User: What is the target, and where is the site?

Expert: It is an SH2 domain of the human tyrosine kinase ZAP-70. The site spans a stretch of beta sheet, the neighbouring loops and one helix residue. All structures and binding effects here are computed predictions, not measurements.

User: The target sequence is: WYHSSLTREEAERKLYSGAQTDGKFLLRPRKEQGTYALSLIYGKTVYHYLISQDKAGKYCIPEGTKFDTLWQLVEYLKLKADGLIYCLKEAC

The starting binder, a nanobody, is: QLQLVESGGGLVQAGGSMRLSCAASGTLLNYFMGWHRQAPGKQRELVAKIGYTGTKYDDSVKGRFTISRDNTKNTVYLQMNSLKVEDTAVYYCAAYSISLDGDDYWGQGTQVTVSS

Co-folded model of the target and the binder:
């Protein structure tokens, strides 16, 4: 699910290709250092969420739960939406 | 478009309690929520905010106010206890998009007046 050099437009194209099942997602770094985007399809619309890393190195979506790794964040969001429009399901 | 409607305001005696409600026209998923207030002649200020797992309060209301949300009812609450005359203001509910391209939404406000 992690894409080391995917642009926003490329992420949308990947998520819209094939089946557009709710919860299909990917993660990609953003241009701003220490930030990432979680791209998630729901209702045939792609949503993009900022993931930031704080001074302690912990990752979160805005006002969300903090995790030591991106993997832990993704695994948690598969169980609870935690403010996303939908839970993470199929990795893209 | 998300619509927010505040209710529960009115006149209350100092030391009293009041609960504000903010009803949303759709899901509160994809948003973190806040209550702001604007006293006469002052700037609008954040009172409380709630993410999915955490809350934050202005120092002036800590221990007296509690923000909560019910995502099944698309409603946010502000429980206000030990009210002071200084709490007199118009209280606004706000929804801030968690997603990068989403819009923020504001209610029209509800008046809270605390009399001595």
């Amino acid at each position: 699910w992690y894409h080391s050099s995917l642009t926003r437009e490329e992420a949308e194209r990947k998520l819209y290709s094939g089946a557009q099942t709710d919860g299909k997602f990917l993660l990609r770094p953003r241009k701003e250092q220490g930030t990432y985007a979680l791209s998630l399809i729901y209702g045939k619309t792609v949503y993009h969420y900022l993931i930031s890393q704080d001074k302690a190195g912990k990752y979160c979506i805005p006002e969300g739960t903090k995790f030591d790794t991106l993997w832990q964040l993704v695994e948690y969001l598969k169980l609870k939406a935690d403010g996303l429009i939908y839970c993470l399901k199929e990795a893209c | 478009q998300l619509q927010l409607v505040e209710s529960g305001g009115g006149l209350v005696q100092a030391g009293g309690s009041m609960r504000l409600s903010c009803a949303a026209s759709g899901t509160l998923l994809n948003y973190f929520m806040g209550w702001h207030r604007q006293a006469p002649g002052k700037q609008r200020e954040l009172v409380a905010k709630i993410g999915y797992t955490g809350t934050k309060y202005d120092d002036s209301v800590k221990g007296r106010f509690t923000i909560s949300r019910d995502n099944t009812k698309n409603t946010v609450y502000l429980q206000m206890n030990s009210l002071k005359v200084e709490d007199t203001a118009v209280y606004y509910c706000a929804a801030y998009s968690i997603s990068l391209d989403g819009d923020d939404y504001w209610g029209q406000g509800t008046q809270v007046t605390v009399s001595s």

Numbering runs sequentially along each chain, not by an antibody scheme. The first round changes the binder's L to I at position 29, S to L at position 99 and L to I at position 100. Should these go into affinity maturation?

Expert: In CDR1, L29 grazes target G83, L84 and I85. In CDR3, S99 rests on target Y49, while L100 lies along target H48, Y49 and L50, pairing backbones with H48. Yes, the set is predicted to boost binding, and it becomes the incumbent, the best design so far.

I29 settles against target I85, L99 adds target Y47, and I100 adds target R30 and A37. Elsewhere, binder F32 meets target P62, binder K56 forms a salt bridge with target E63, and binder I98 pairs backbones with target L50. More buried nonpolar surface may explain the gain, though no single replacement can be credited.

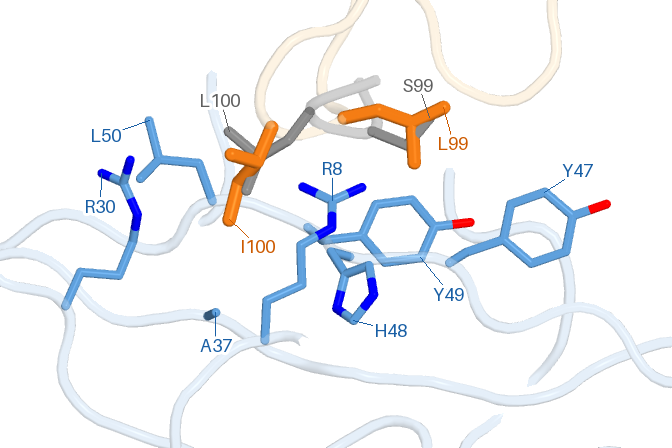
L to I at position 100 and S to L at position 99 near target R30, A37 and Y47 to L50, with old side chains gray, new ones orange and target residues blue. These views use one predicted model apiece and draw its polar contacts as dashes; a bond that most other predictions lack is treated as absent in the text.

User: Verdict on G to N at position 51, in CDR2, where glycine only brushes target E63?

Expert: Neutral in the prediction, so the incumbent stays. Asparagine hydrogen-bonds to the backbone and side chain of target E63, but binder K56 loses its salt bridge, and binder F32 and K49 lose some packing. The gains and losses plausibly cancel.

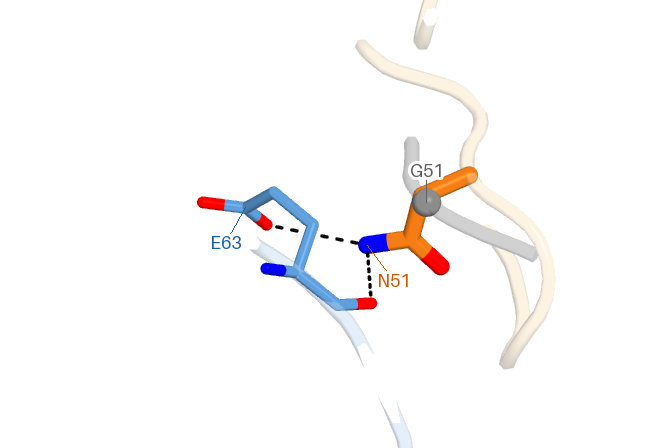
G to N at position 51, beside target E63.

User: Binder T53 sits against target G64 and T65, hydrogen-bonding to the latter's backbone. Say whether T to G at position 53 hurts or helps.

Expert: It helps predicted binding and is carried forward. Glycine trades those contacts for a backbone hydrogen bond with target E63. Its small size and flexibility probably let CDR2 fit the target loop main chain to main chain.

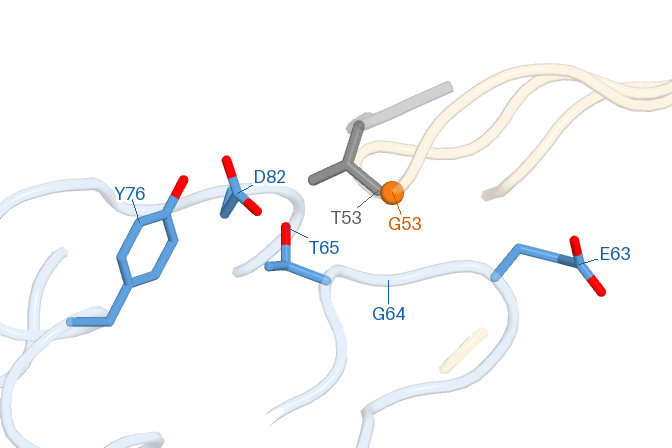
T to G at position 53, near target E63, G64 and T65.

User: Should I prioritize N to V at position 30, G to V at position 53 and L to H at position 99 together?

Expert: Binder N30 touches and hydrogen-bonds to target Y49, G53 bonds to the backbone of target E63, and L99 lies against target Y47 and Y49. No, deprioritize the set; predicted binding falls sharply. The model cannot place this binder reliably, so there are no new contacts to explain the loss or assign blame.

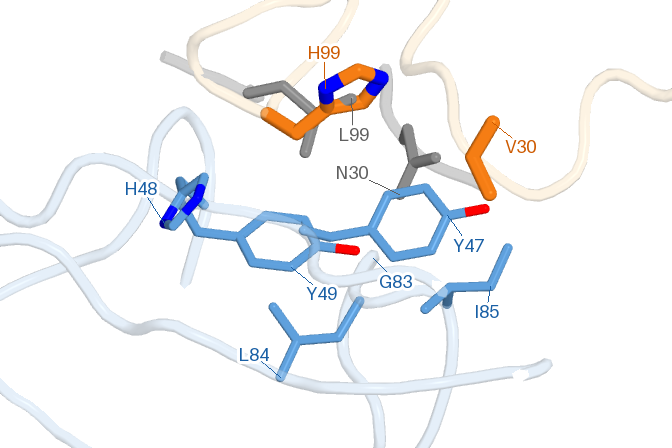
N to V at position 30 and L to H at position 99, with target Y47, Y49 and G83.

User: How do G to Y at position 51 and L to M at position 99 change affinity? The glycine skims target E63, and the leucine contacts target Y47 and Y49.

Expert: They are predicted to lower it greatly. Methionine keeps both tyrosine contacts and binder Y51 presses on target E63, but binder Y52 loses its backbone bond to E63, and binder F32 and K49 lose packing. The new ring may crowd this loop, although its effect is not isolated.

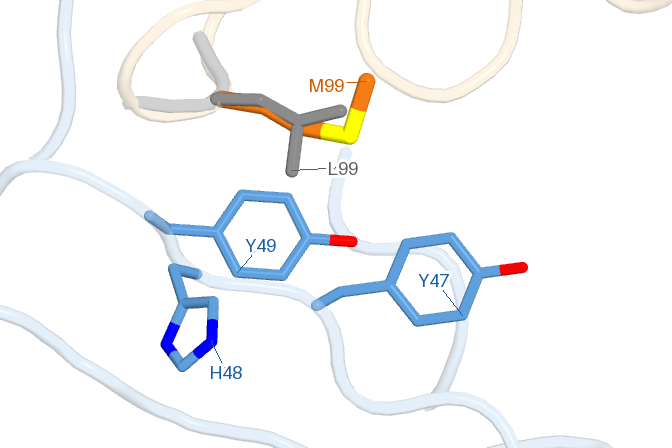
L to M at position 99, beside target Y47, H48 and Y49.

User: Should F to W at position 32, I to N at position 98 and I to F at position 100 go into affinity maturation?

Expert: Binder F32 covers target P62 and E63, I98 nestles among target Y49, I61, P62 and G83, and I100 spans target R30, A37 and H48 to L50. No; in the prediction they badly undermine binding.

W32 keeps the same partners. N98 hydrogen-bonds to the backbone of target G83 but retains packing only with target Y49, and F100 loses target A37 and Y49. A polar group in a greasy hollow and poorly fitting rings could all contribute.

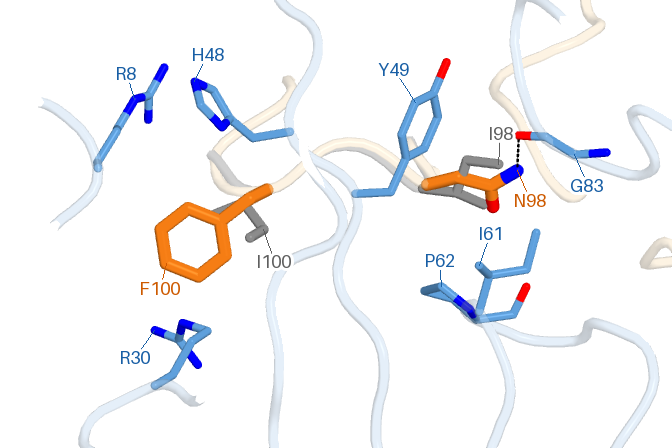
I to F at position 100 and I to N at position 98, near target R30, H48, Y49, P62 and G83.

User: Verdict on F to Y at position 32, where the ring lies over target P62 and E63?

Expert: Computed to be neutral, so the incumbent is unchanged. Tyrosine touches the same two residues, suggesting that the ring does the work and the hydroxyl adds little.

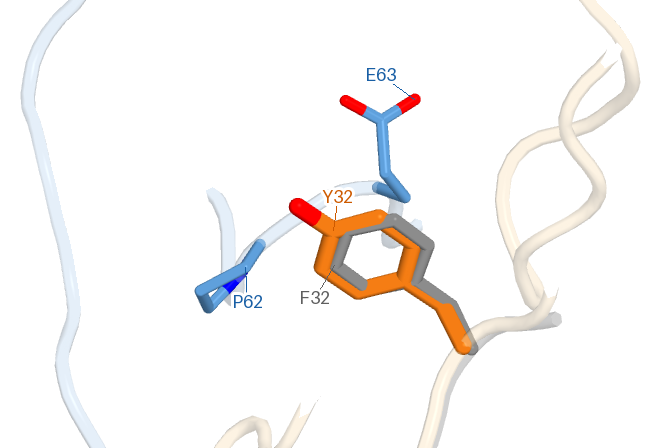
F to Y at position 32, beside target P62 and E63.

User: Binder Y96, in CDR3, has no lasting target contact. Say whether Y to R at position 96 hurts or helps.

Expert: Neither, by the prediction, and it is not kept. Arginine finds no steady partner either, which probably explains the indifference, although binder I98 loses contact with target G83.

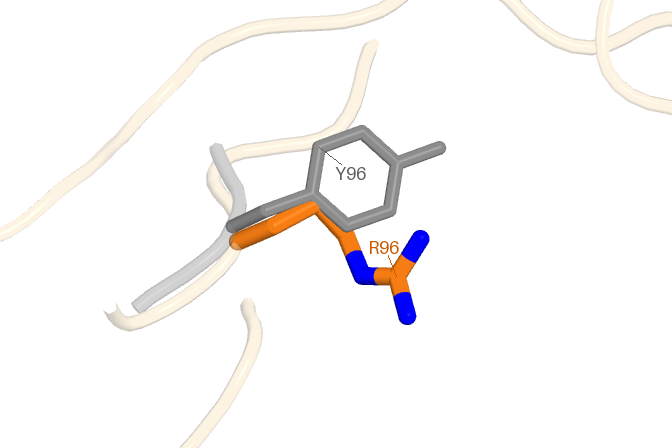
Y to R at position 96, with no target residue close enough to draw.

User: Binder K49, in CDR2, leans on target E63 and forms a salt bridge with it. Should I prioritize K to Y at position 49?

Expert: No; modelled binding falls. The tyrosine hardly reaches target E63, and binder I29 slips off target I85. The likely cost is the charge pair, which a neutral ring cannot supply.

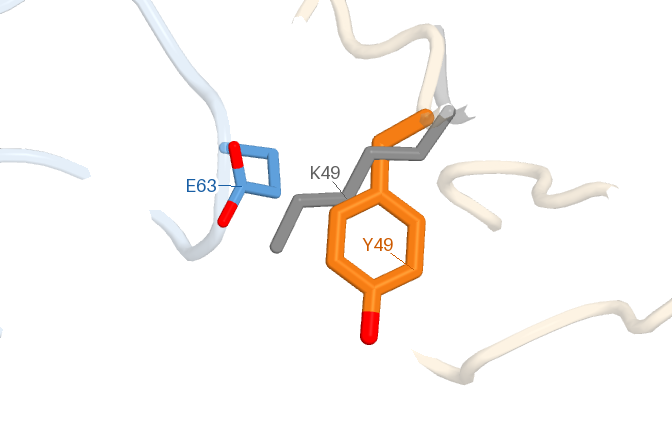
K to Y at position 49, beside target E63.

User: How do F to W at position 32, G to T at position 53 and I to L at position 100 change affinity?

Expert: Binder F32 meets target P62 and E63, G53 pairs backbones with E63, and I100 contacts target R30, A37 and H48 to L50. Expected affinity drops steeply.

W32 keeps its partners, T53 touches target G64 and T65 while bonding to the E63 backbone, and L100 loses target A37 and Y49. Binder Y52 and I98 lose their backbone bonds, and binder K56 its salt bridge. Both CDR2 and CDR3 appear less well seated, with no single replacement shown to be responsible.

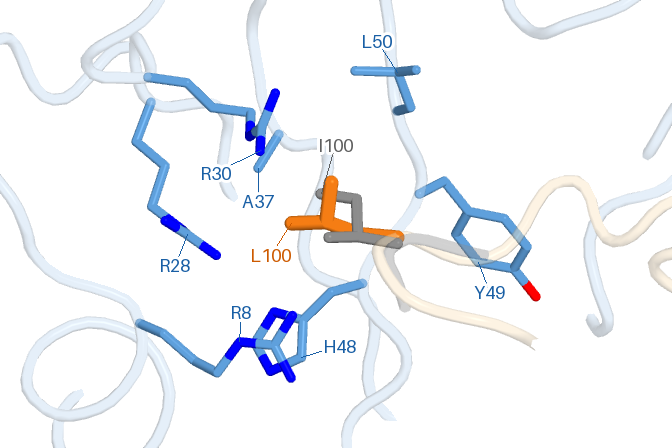
I to L at position 100, near target R30, A37 and H48 to L50.

User: Should F to Y at position 32 with I to L at position 98 go into affinity maturation?

Expert: Binder F32 rests on target P62 and E63, while I98 contacts target Y49, I61, P62 and G83 and pairs backbones with target L50. Yes; the pair is predicted to boost binding, and both join the incumbent.

Each keeps its partners, and binder I29 loses target I85, so the contacts do not explain the gain. Since the tyrosine alone is neutral, leucine is the likelier contributor, perhaps through better-fitting branching, though the two may cooperate.

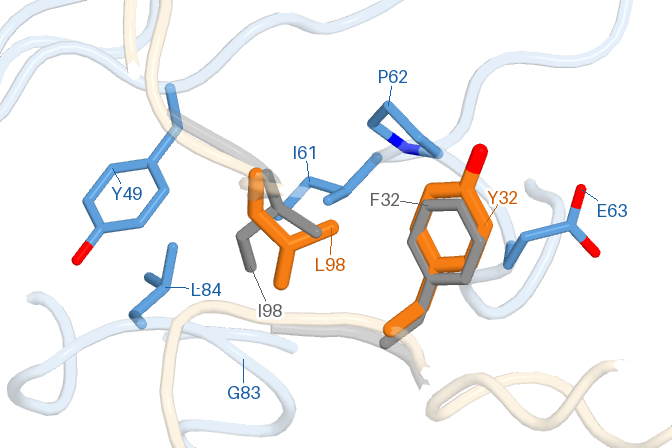
I to L at position 98 and F to Y at position 32, near target Y49, I61, P62, E63 and G83.

User: Verdict on L to T at position 99 with D to K at position 103? The leucine contacts target Y47 and Y49, while the aspartate, also in CDR3, has no steady target partner.

Expert: Predicted to be detrimental. T99 reaches only target Y49, and K103 finds no partner. Binder L98 loses its backbone bond, and binder I100 loses target R30 and A37. The shorter threonine may anchor CDR3 less well, but the charge reversal could also matter.

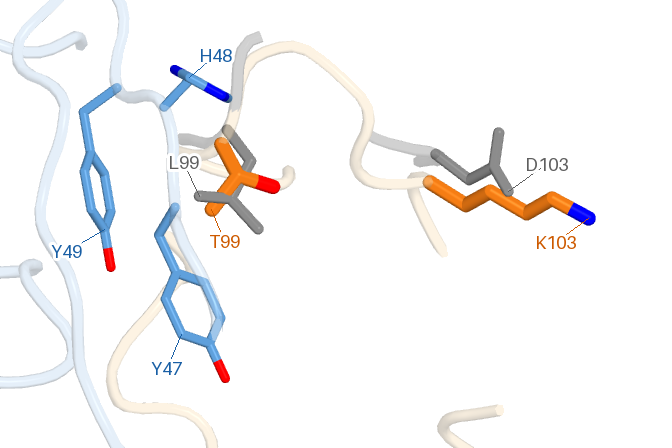
L to T at position 99 and D to K at position 103, with target Y47, H48 and Y49.

User: Say whether K to Y at position 49 with G to Y at position 51 hurts or helps. The lysine forms a salt bridge with target E63, which the glycine just grazes.

Expert: It hurts predicted binding severely. Both rings touch target E63, and Y51 also reaches target I61 and G64 and bonds to the backbone of target D82. Yet E63 loses both salt bridges and its backbone bonds with binder Y52 and G53. Added packing apparently cannot replace that polar network.

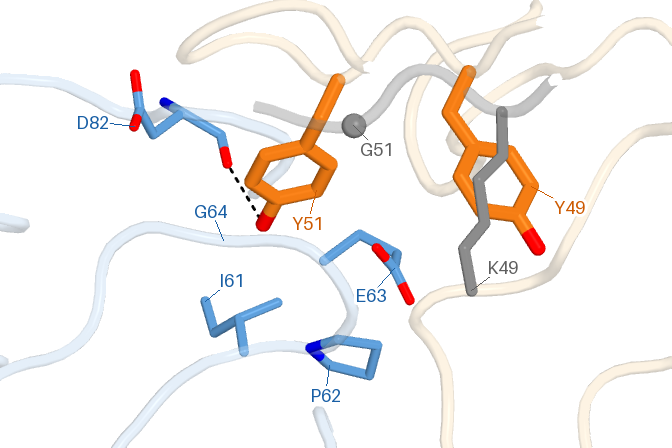
G to Y at position 51 and K to Y at position 49, near target I61, E63, G64 and D82.

User: Should I prioritize Y to W at position 32, L to T at position 99 and D to P at position 103?

Expert: Binder Y32 covers target P62 and E63, L99 covers target Y47 and Y49, and D103 makes no stable contact. No; computed binding falls a long way.

W32 loses target P62, T99 touches both tyrosines this time, and P103 stays unengaged. The salt bridge from binder K56 and the backbone bond from binder L98 disappear. Tryptophan's bulk, threonine's smaller surface or proline's rigidity could each disturb the fit.

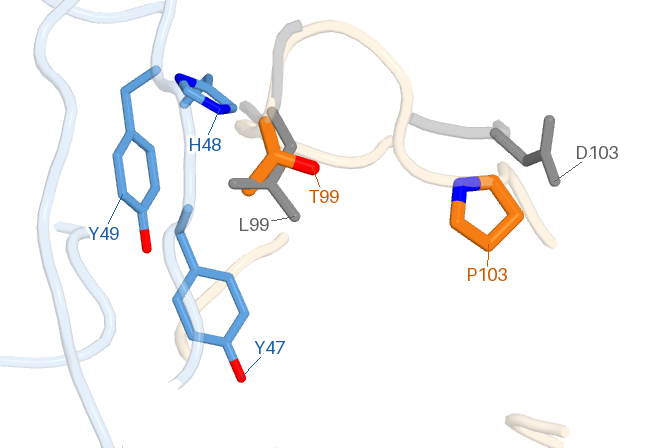
L to T at position 99 and D to P at position 103, with target Y47, H48 and Y49.

User: How do G to N at position 54 and L to Y at position 98 change affinity?

Expert: Binder G54, in CDR2, brushes target E63, and L98 sits among target Y49, I61, P62 and G83. The pair is expected to lower affinity greatly.

N54 hydrogen-bonds to target E63, but binder G53 loses its backbone bond there. Y98 keeps leucine's neighbours and bonds to the backbone of target P62, but no longer pairs with target L50. The larger side chains may push the main chains apart.

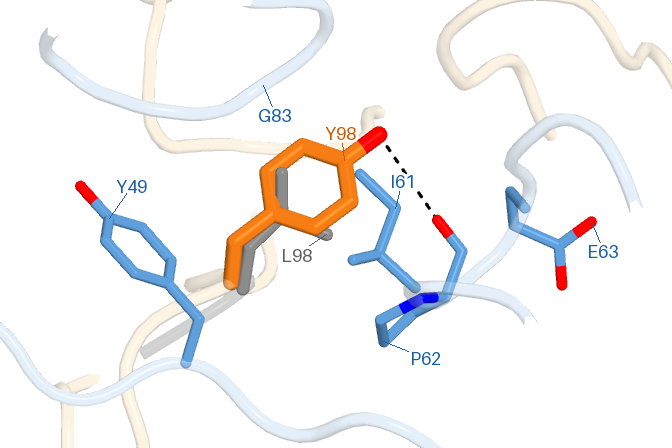
L to Y at position 98, among target Y49, I61, P62 and G83.

User: Which design is best overall?

Expert: The incumbent from round eleven: QLQLVESGGGLVQAGGSMRLSCAASGTLINYYMGWHRQAPGKQRELVAKIGYGGTKYDDSVKGRFTISRDNTKNTVYLQMNSLKVEDTAVYYCAAYSLLIDGDDYWGQGTQVTVSS

It carries L to I at position 29, F to Y at position 32, T to G at position 53, I to L at position 98, S to L at position 99 and L to I at position 100. Its predicted binding is far better than the starting design's, and its interface is modelled with confidence.

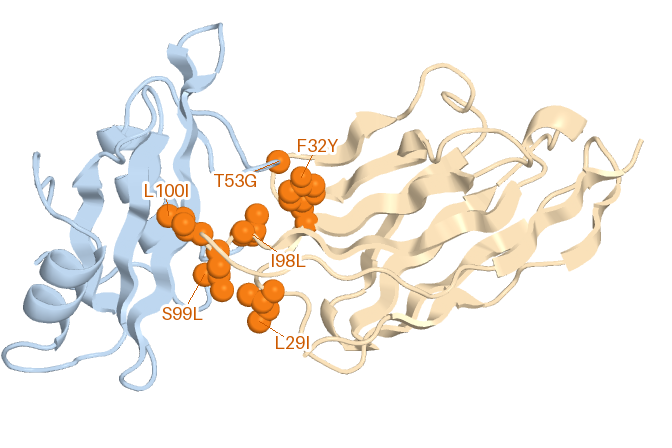
The whole final complex, with the target pale blue, the binder pale orange and side chains that differ from the start as orange spheres.

User: What does this target want from a binder?

Expert: The predictions favor aliphatic side chains in CDR3: leucine at 98 among target Y49, I61, P62 and G83, leucine at 99 against target Y47 and Y49, and isoleucine at 100 reaching target R30 and A37. This stretch also pairs backbones with target H48 and L50. Binder N30 hydrogen-bonds to target Y49 and binder D101 forms a salt bridge with target R8, though neither is tested alone.

Around target E63, they favor binder lysines at 49 and 56, backbone bonds from Y52 and a glycine at 53, and phenylalanine or tyrosine at 32.

They disfavor trading the lysine at 49 for tyrosine. Tryptophan at 32, tyrosine at 51, asparagine or tyrosine at 98 and threonine at 99 also look worth avoiding, though that evidence comes only from combined replacements. Extra side-chain contacts tend not to pay when they cost backbone pairing or the salt bridges to target E63.